Nanobody variants against an EF-hand domain-containing protein

The target is an EF-hand domain-containing protein from the spider Araneus ventricosus, and the binder is a nanobody.

Target: MDVLYPEESLKAYFRLLDPAGEGFISWEQLKSAMHTMGVKDVDLPIVKSGPVTEQVFVQMCQKHFERIITIKSEKD
Starting nanobody: QVQLQESGGGLVQAGGSLRLSCAVSGIPVSRLNLYWYRQAPGKQRELVAIIFRSGNTDYADSAKGRFTISRDNTKNTVYLQMDNLKPEDTAVYYCNAVVGYTQYWGQGTQVTVSS

Here is the predicted structure of the unmutated complex.
Amino acid sequence: MDVLYPEESLKAYFRLLDPAGEGFISWEQLKSAMHTMGVKDVDLPIVKSGPVTEQVFVQMCQKHFERIITIKSEKD
Amino acid sequence: QVQLQESGGGLVQAGGSLRLSCAVSGIPVSRLNLYWYRQAPGKQRELVAIIFRSGNTDYADSAKGRFTISRDNTKNTVYLQMDNLKPEDTAVYYCNAVVGYTQYWGQGTQVTVSS
Repeated sequence: MDVLYPEESLKAYFRLLDPAGEGFISWEQLKSAMHTMGVKDVDLPIVKSGPVTEQVFVQMCQKHFERIITIKSEKD
Repeated sequence: QVQLQESGGGLVQAGGSLRLSCAVSGIPVSRLNLYWYRQAPGKQRELVAIIFRSGNTDYADSAKGRFTISRDNTKNTVYLQMDNLKPEDTAVYYCNAVVGYTQYWGQGTQVTVSS
């Protein structure tokens, strides 16, 4: 299985988006980052209120890209 | 076998420019997300710039407007153009990519910016 976005790379990207080290970003920032990463408009998350933690960021990105990228060359 | 090799580091005066290269072998660079990190003495390694497979890019705030990441598929190489360098940019710069479950790192290239 090819994992294009491993956890450590996504954590590094989250820290890039959160330079003040607050531990969270906005849903707008999550949506924008996923768009930059290549997620199609129809698959982007619905913007909500409340903080997006590093864990949520990683989970949202990994789940999406494991389904789209040829990571499923092994199985899905 | 996938390998990454950085080059282009050196000593430069503040305000100057350098272009770093990350030569990729074993896989077409167009299939990778490629990351530039840097690590200054006594500090944690930090992500500076990304180029995604799509060609889209993103940058740390400290790099925006001064650094440009780009890709040459013919030479299988990713570049980091660094302009208006500051002493704070002094660090070892590493390129990084992931293929499968394996992270690949280059050996690093030293950038030293003197005032």

Every structure and every binding effect described here is computed, not measured. Residues are counted straight along each chain.

1. What happens if the starting design, the first current lead, takes Y35K/Y59S, one replacement in CDR1 and one in CDR2?
Prediction: the variant is much less likely to bind, by the model, and the lead stays as it is. Y35 had packed against the target's S9, and Y59 had only grazed L16. With both changed, the model no longer settles on a way to dock. Lysine puts a charge where an aromatic ring sat, which may be part of the cost, but the pair doesn't separate the two effects.

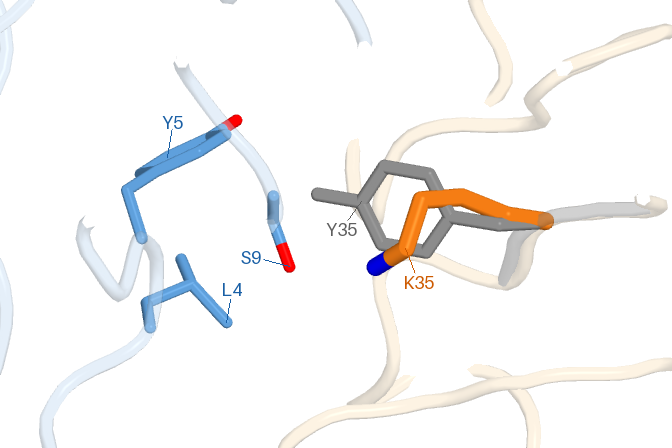
Close-up of Y35K, laid onto the earlier design's pose, with the old side chain gray, the new one orange and target residues L4, Y5 and S9 blue. Here and below, any dashes link polar atoms that lie close in one sampled model; a bond that most other predictions lack is treated as absent in the text.

2. N33 sits in CDR1. Does N33W, a far larger side chain, help the current lead?
Prediction: it ranks about the same, so N33 is kept. The asparagine hydrogen-bonds to the target's Y5 and packs against it. The tryptophan does both too, and spreads onto L10, M37 and F65, while the binder's Y35 gains a hydrogen bond to the backbone of S9. The contacts don't explain why so much extra surface earns nothing.

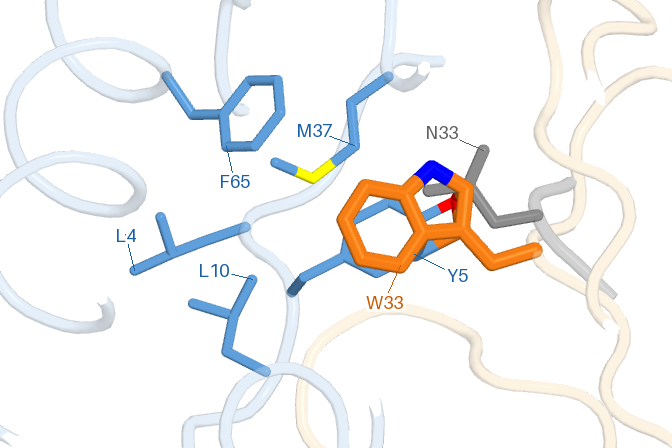
Close-up of N33W with target residues L4, Y5, L10, M37 and F65.

3. Suppose N33W comes back with a CDR2 replacement, as N33W/F52Q. Where does that variant land?
Prediction: it ranks far worse, and neither replacement is carried forward. F52 had packed against four target residues, Y5, Y13, T36 and M37; now no reliable placement is found. N33W alone was neutral, so suspicion falls on F52Q, at least in this pairing. Glutamine is polar and has no ring, a likely poor match for that largely nonpolar group.

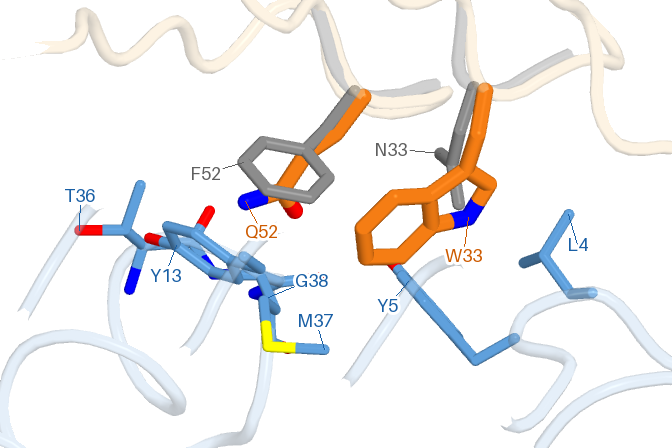
Close-up of N33W/F52Q, laid onto the earlier design's pose, with target residues L4, Y5, Y13, T36, M37 and G38.

4. And if the side chain at 52 stays nonpolar but loses its ring, while 33 loses its side chain altogether, as in N33G/F52M?
Prediction: the effect is strongly negative, and the lead is unchanged. The contacts of N33 with Y5, and of F52 with Y5, Y13, T36 and M37, give way to an uncertain pose. Glycine has no side chain to offer Y5, and methionine lacks an aromatic face; either loss could matter, and this variant can't say which does.

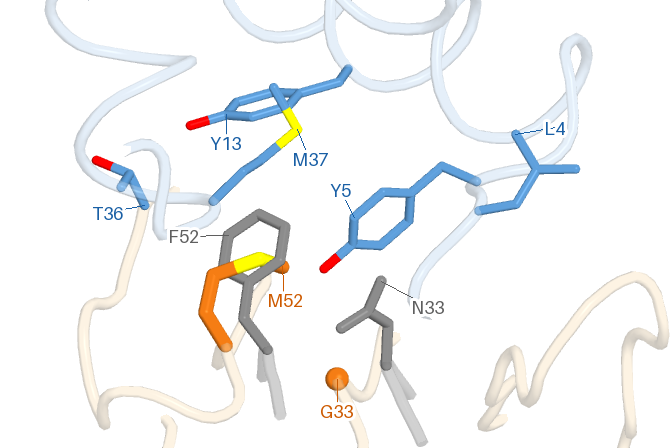
Close-up of N33G/F52M with target residues L4, Y5, Y13, T36 and M37.

5. Tryptophan was tolerated at position 33. Is tyrosine, in the single replacement N33Y?
Prediction: no, it is far less likely to bind, by the model, and N33 remains. The asparagine's hydrogen bond and packing with Y5 are no longer placed with any confidence. Since a larger aromatic was neutral here, neither size nor aromaticity accounts for the drop, and the contacts offer no explanation.

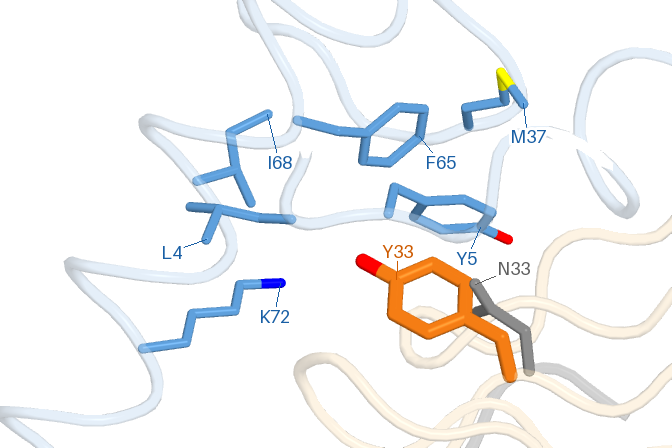
Close-up of N33Y with target residues L4, Y5, M37, F65, I68 and K72.

6. Two CDR2 residues at the edge of the interface change together in T57M/Y59P. Can the current lead absorb that?
Prediction: it ranks far worse, so both originals stay. T57 had merely brushed T36, and Y59 had brushed L16, so little direct contact was at stake, yet the docking becomes unclear. Proline restricts the backbone, which may disturb the loop, though T57M could equally be to blame.

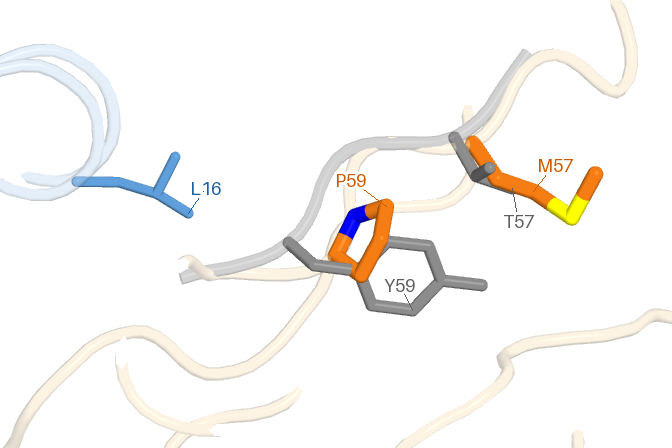
Close-up of T57M/Y59P, laid onto the earlier design's pose, with target residue L16.

7. What does a single negative charge do at the same edge position, in Y59D?
Prediction: almost nothing; the variant ranks level with the lead, which is not replaced. D59 touches L16 as lightly as Y59 did, and N33 picks up a hydrogen bond to the backbone of L4. A side chain with so little contact probably has little to lose.

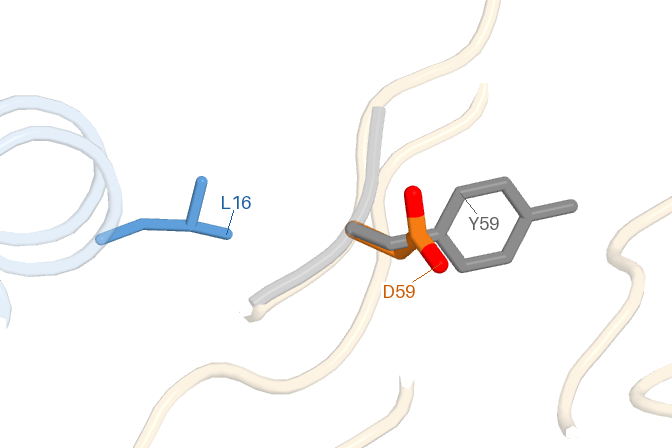
Close-up of Y59D with target residue L16.

8. S54, also in CDR2, lies close to T36. How does the slightly longer S54N fare?
Prediction: the variant is more likely to bind, by the model, and it becomes the current lead. Serine only skimmed T36, whereas the asparagine side chain hydrogen-bonds to that residue's backbone. The longer, polar amide plausibly reaches what serine could not.

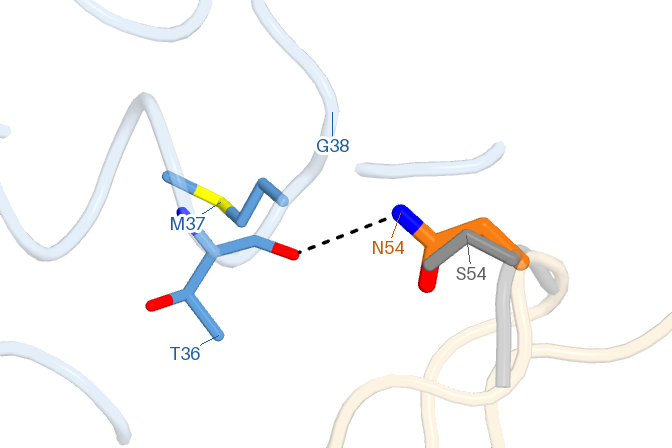
Close-up of S54N with target residues T36, M37 and G38.

9. With N54 in place, consider Y35D/V99T, which joins a CDR1 replacement to one in CDR3. Better or worse?
Prediction: worse, though not drastically, and the S54N lead stands. Y35's packing on S9 shrinks to a light touch on Y5, while position 99 shifts from grazing D2 to grazing L4. Q103 gains a hydrogen bond to S9, which evidently doesn't make up the difference. Trading a broad ring for a small charged group is a reasonable suspect, but V99T changed too.

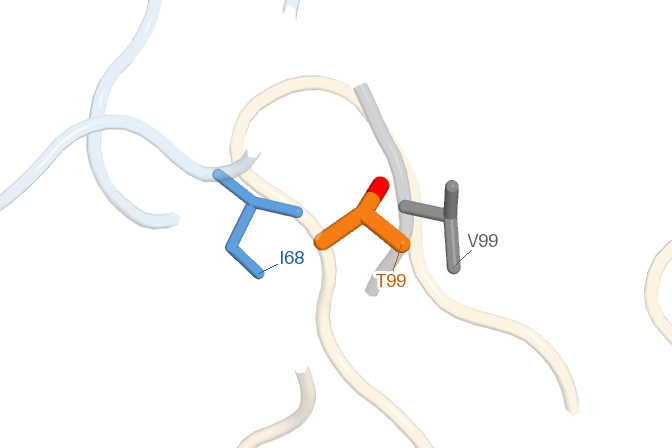
Close-up of V99T, with the old binder laid onto the new pose, and target residue I68.

10. Could two tryptophans, in CDR1 and CDR2, enlarge the contact surface? The variant is N33W/I50W.
Prediction: its effect is strongly negative, and the lead is kept. N33 had packed against Y5 and I50 against Y13; neither contact can now be placed dependably. N33W was neutral by itself in the starting design, so I50W may be the burden, perhaps because tryptophan is too bulky for isoleucine's place.

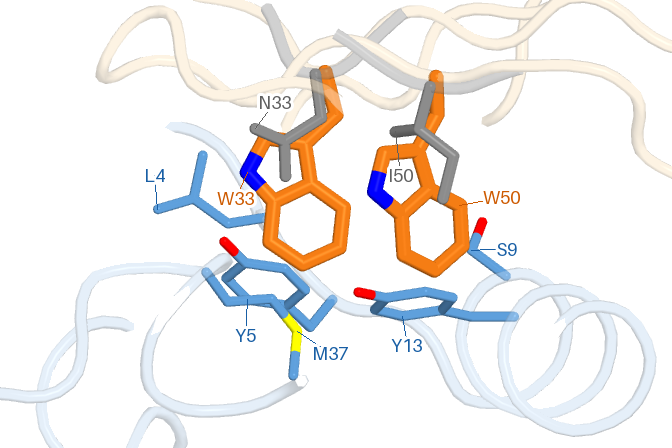
Close-up of N33W/I50W, laid onto the earlier design's pose, with target residues L4, Y5, S9, Y13 and M37.

11. In the current lead, CDR3 residue Q103 makes no lasting contact with the target. Is it then free to become Q103D?
Prediction: apparently not, as the variant ranks far worse and Q103 stays. No lost contact can explain this, because none was there to lose. One possibility is that aspartate's negative charge is unwelcome near the target's acidic E8.

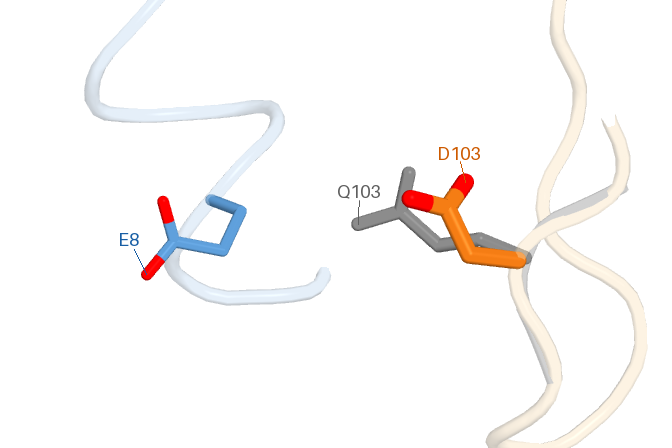
Close-up of Q103D, laid onto the earlier design's pose, with target residue E8.

12. Position 52 has been tried without a ring. What if it gets a bigger one, in L32V/F52W?
Prediction: there is no real change in rank, and the lead is not replaced. W52 packs against the same four residues as F52 did: Y5, Y13, T36 and M37. Position 32 has no steady contact before or after. One aromatic seems able to stand in for another here, with no visible gain from size.

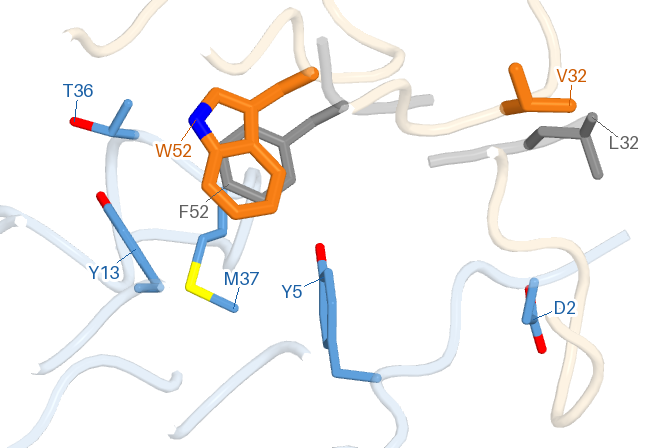
Close-up of L32V/F52W with target residues D2, Y5, Y13, T36 and M37.

13. Two CDR2 asparagines each hydrogen-bond to the backbone of T36. Would aspartates, nearly the same shape, serve in N54D/N56D?
Prediction: the variant is much less likely to bind, by the model, so both asparagines remain. Their hydrogen bonds, and N56's packing on T36, dissolve into an unsettled pose. Shape hardly differs, so the switch from neutral amide to negative charge is the likely problem, at one position or both.

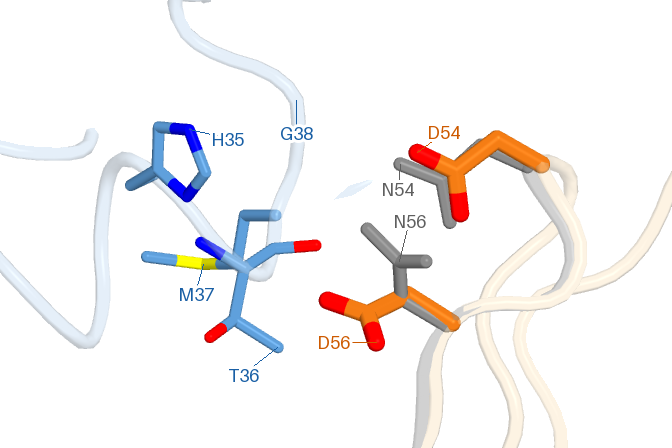
Close-up of N54D/N56D, laid onto the earlier design's pose, with target residues H35, T36, M37 and G38.

14. Next come two CDR3 replacements, V99L/Y101R. Do they help or hurt?
Prediction: the pair ranks better and joins S54N in the new current lead. L99 brushes D2 just as V99 did. Position 101 changes more: the tyrosine had only grazed I69, while the arginine packs against L4. Its long, partly nonpolar side chain may suit that leucine, but the gain belongs to the pair.

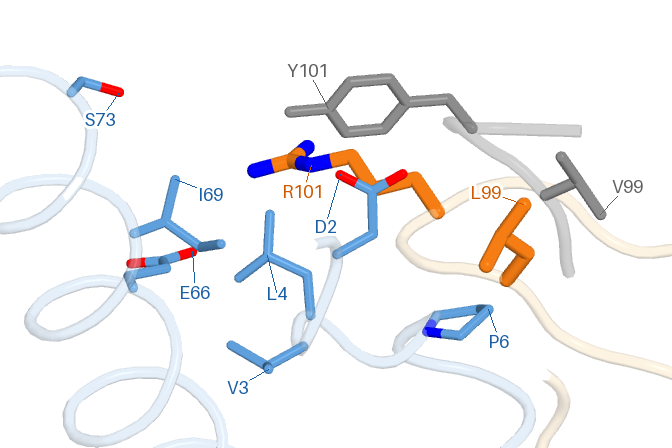
Close-up of V99L/Y101R with target residues D2, V3, L4, P6, E66, I69 and S73.

15. In this newer lead Q103 does have a contact, packing on P6. How does Q103D behave now?
Prediction: it again ranks far worse, and Q103 is retained. D103 keeps no lasting contact, and R101 loses its packing on L4. The nearby E8 again makes added negative charge a plausible cause, and this time the lost contacts point the same way.

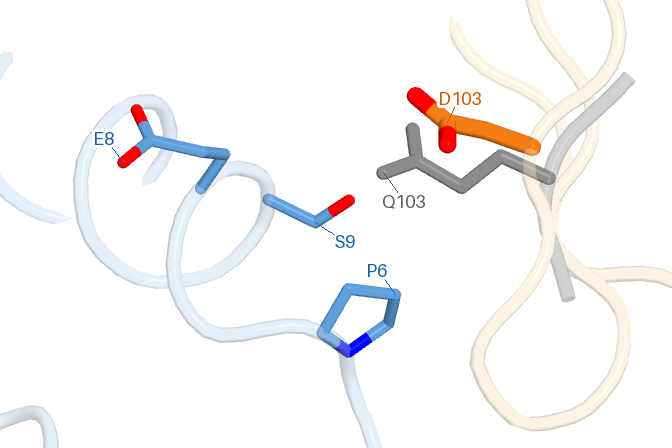
Close-up of Q103D with target residues P6, E8 and S9.

16. CDR1 returns with N33P/Y35F: a rigid residue for a polar one, and a tyrosine stripped of its hydroxyl. What follows?
Prediction: the predicted effect is positive, and both replacements enter the current lead. N33 had packed on Y5; P33 packs on V3 as well. Y35 had packed on S9; F35 also reaches Y5. Two less polar side chains probably suit this patch, though their shares can't be separated.

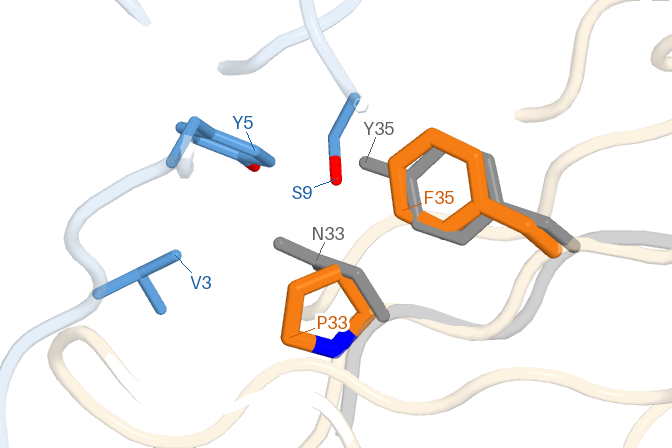
Close-up of N33P/Y35F with target residues V3, Y5 and S9.

17. Does the improved lead tolerate the double aspartate, N54D/N56D, that the earlier one was given?
Prediction: no, it ranks far worse, and the lead stands. D54 loses its light touches on T36, M37 and G38, and D56 keeps only a faint one on T36, without the hydrogen bond. F52 also lets go of Y5. New contacts appear, D58 with L16, V98 with V3 and a backbone hydrogen bond from G100 to D2, but they don't compensate. Charge in place of neutral amides remains the likeliest reason.

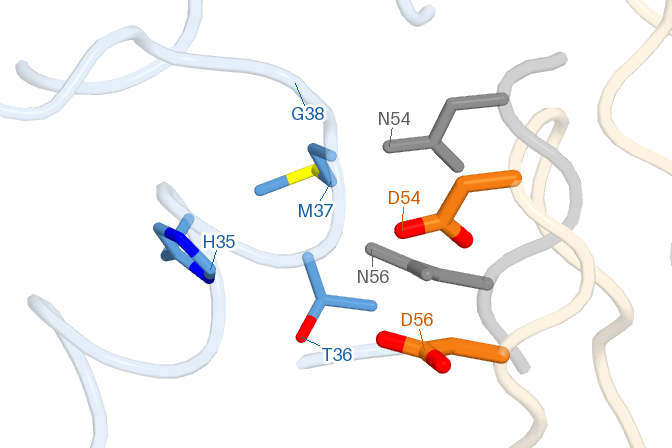
Close-up of N54D/N56D with target residues H35, T36, M37 and G38.

The best design overall is the lead from variant 16, carrying N33P, Y35F, S54N, V99L and Y101R. It ranks far better than the start, and its modelled interface is confident.

Final nanobody: QVQLQESGGGLVQAGGSLRLSCAVSGIPVSRLPLFWYRQAPGKQRELVAIIFRNGNTDYADSAKGRFTISRDNTKNTVYLQMDNLKPEDTAVYYCNAVLGRTQYWGQGTQVTVSS

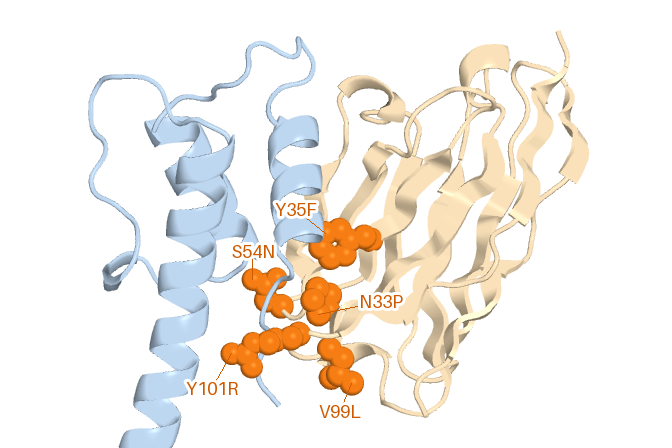
The whole final complex, with the target pale blue, the binder pale orange and the side chains that differ from the start as orange spheres.

What this target wants from a binder

The predictions favor an aromatic residue at 52, where phenylalanine packs on Y5, Y13, T36 and M37. Tryptophan kept pace, while glutamine and methionine failed, each alongside another replacement. I50 packs on Y13 and is best left alone, since its one change, to tryptophan, failed in a pair.

In CDR1, proline at 33 and phenylalanine at 35 did well together against V3, Y5 and S9. Charge at 35 fared badly both times, again in pairs. Position 33 is hard to read: tryptophan was neutral but tyrosine was not.

Near T36, the predictions favor neutral amides. N54 helped on its own, although its hydrogen bond is not seen in every model, and N56 holds one in the final design. Aspartate at both failed twice.

In CDR3, keep Q103, which packs on P6 and hydrogen-bonds to S9 in the final design; aspartate there failed alone, twice. R101 packs on L4, but its benefit was only seen together with L99.

Unchanged residues complete the surface: Y37, L47 and A60 cover A12 and L16, and D58 hydrogen-bonds to Y13. Negative charge is not bad everywhere, as D58 and the neutral Y59D show. What to avoid is adding it at 54 and 56 together, or at 103.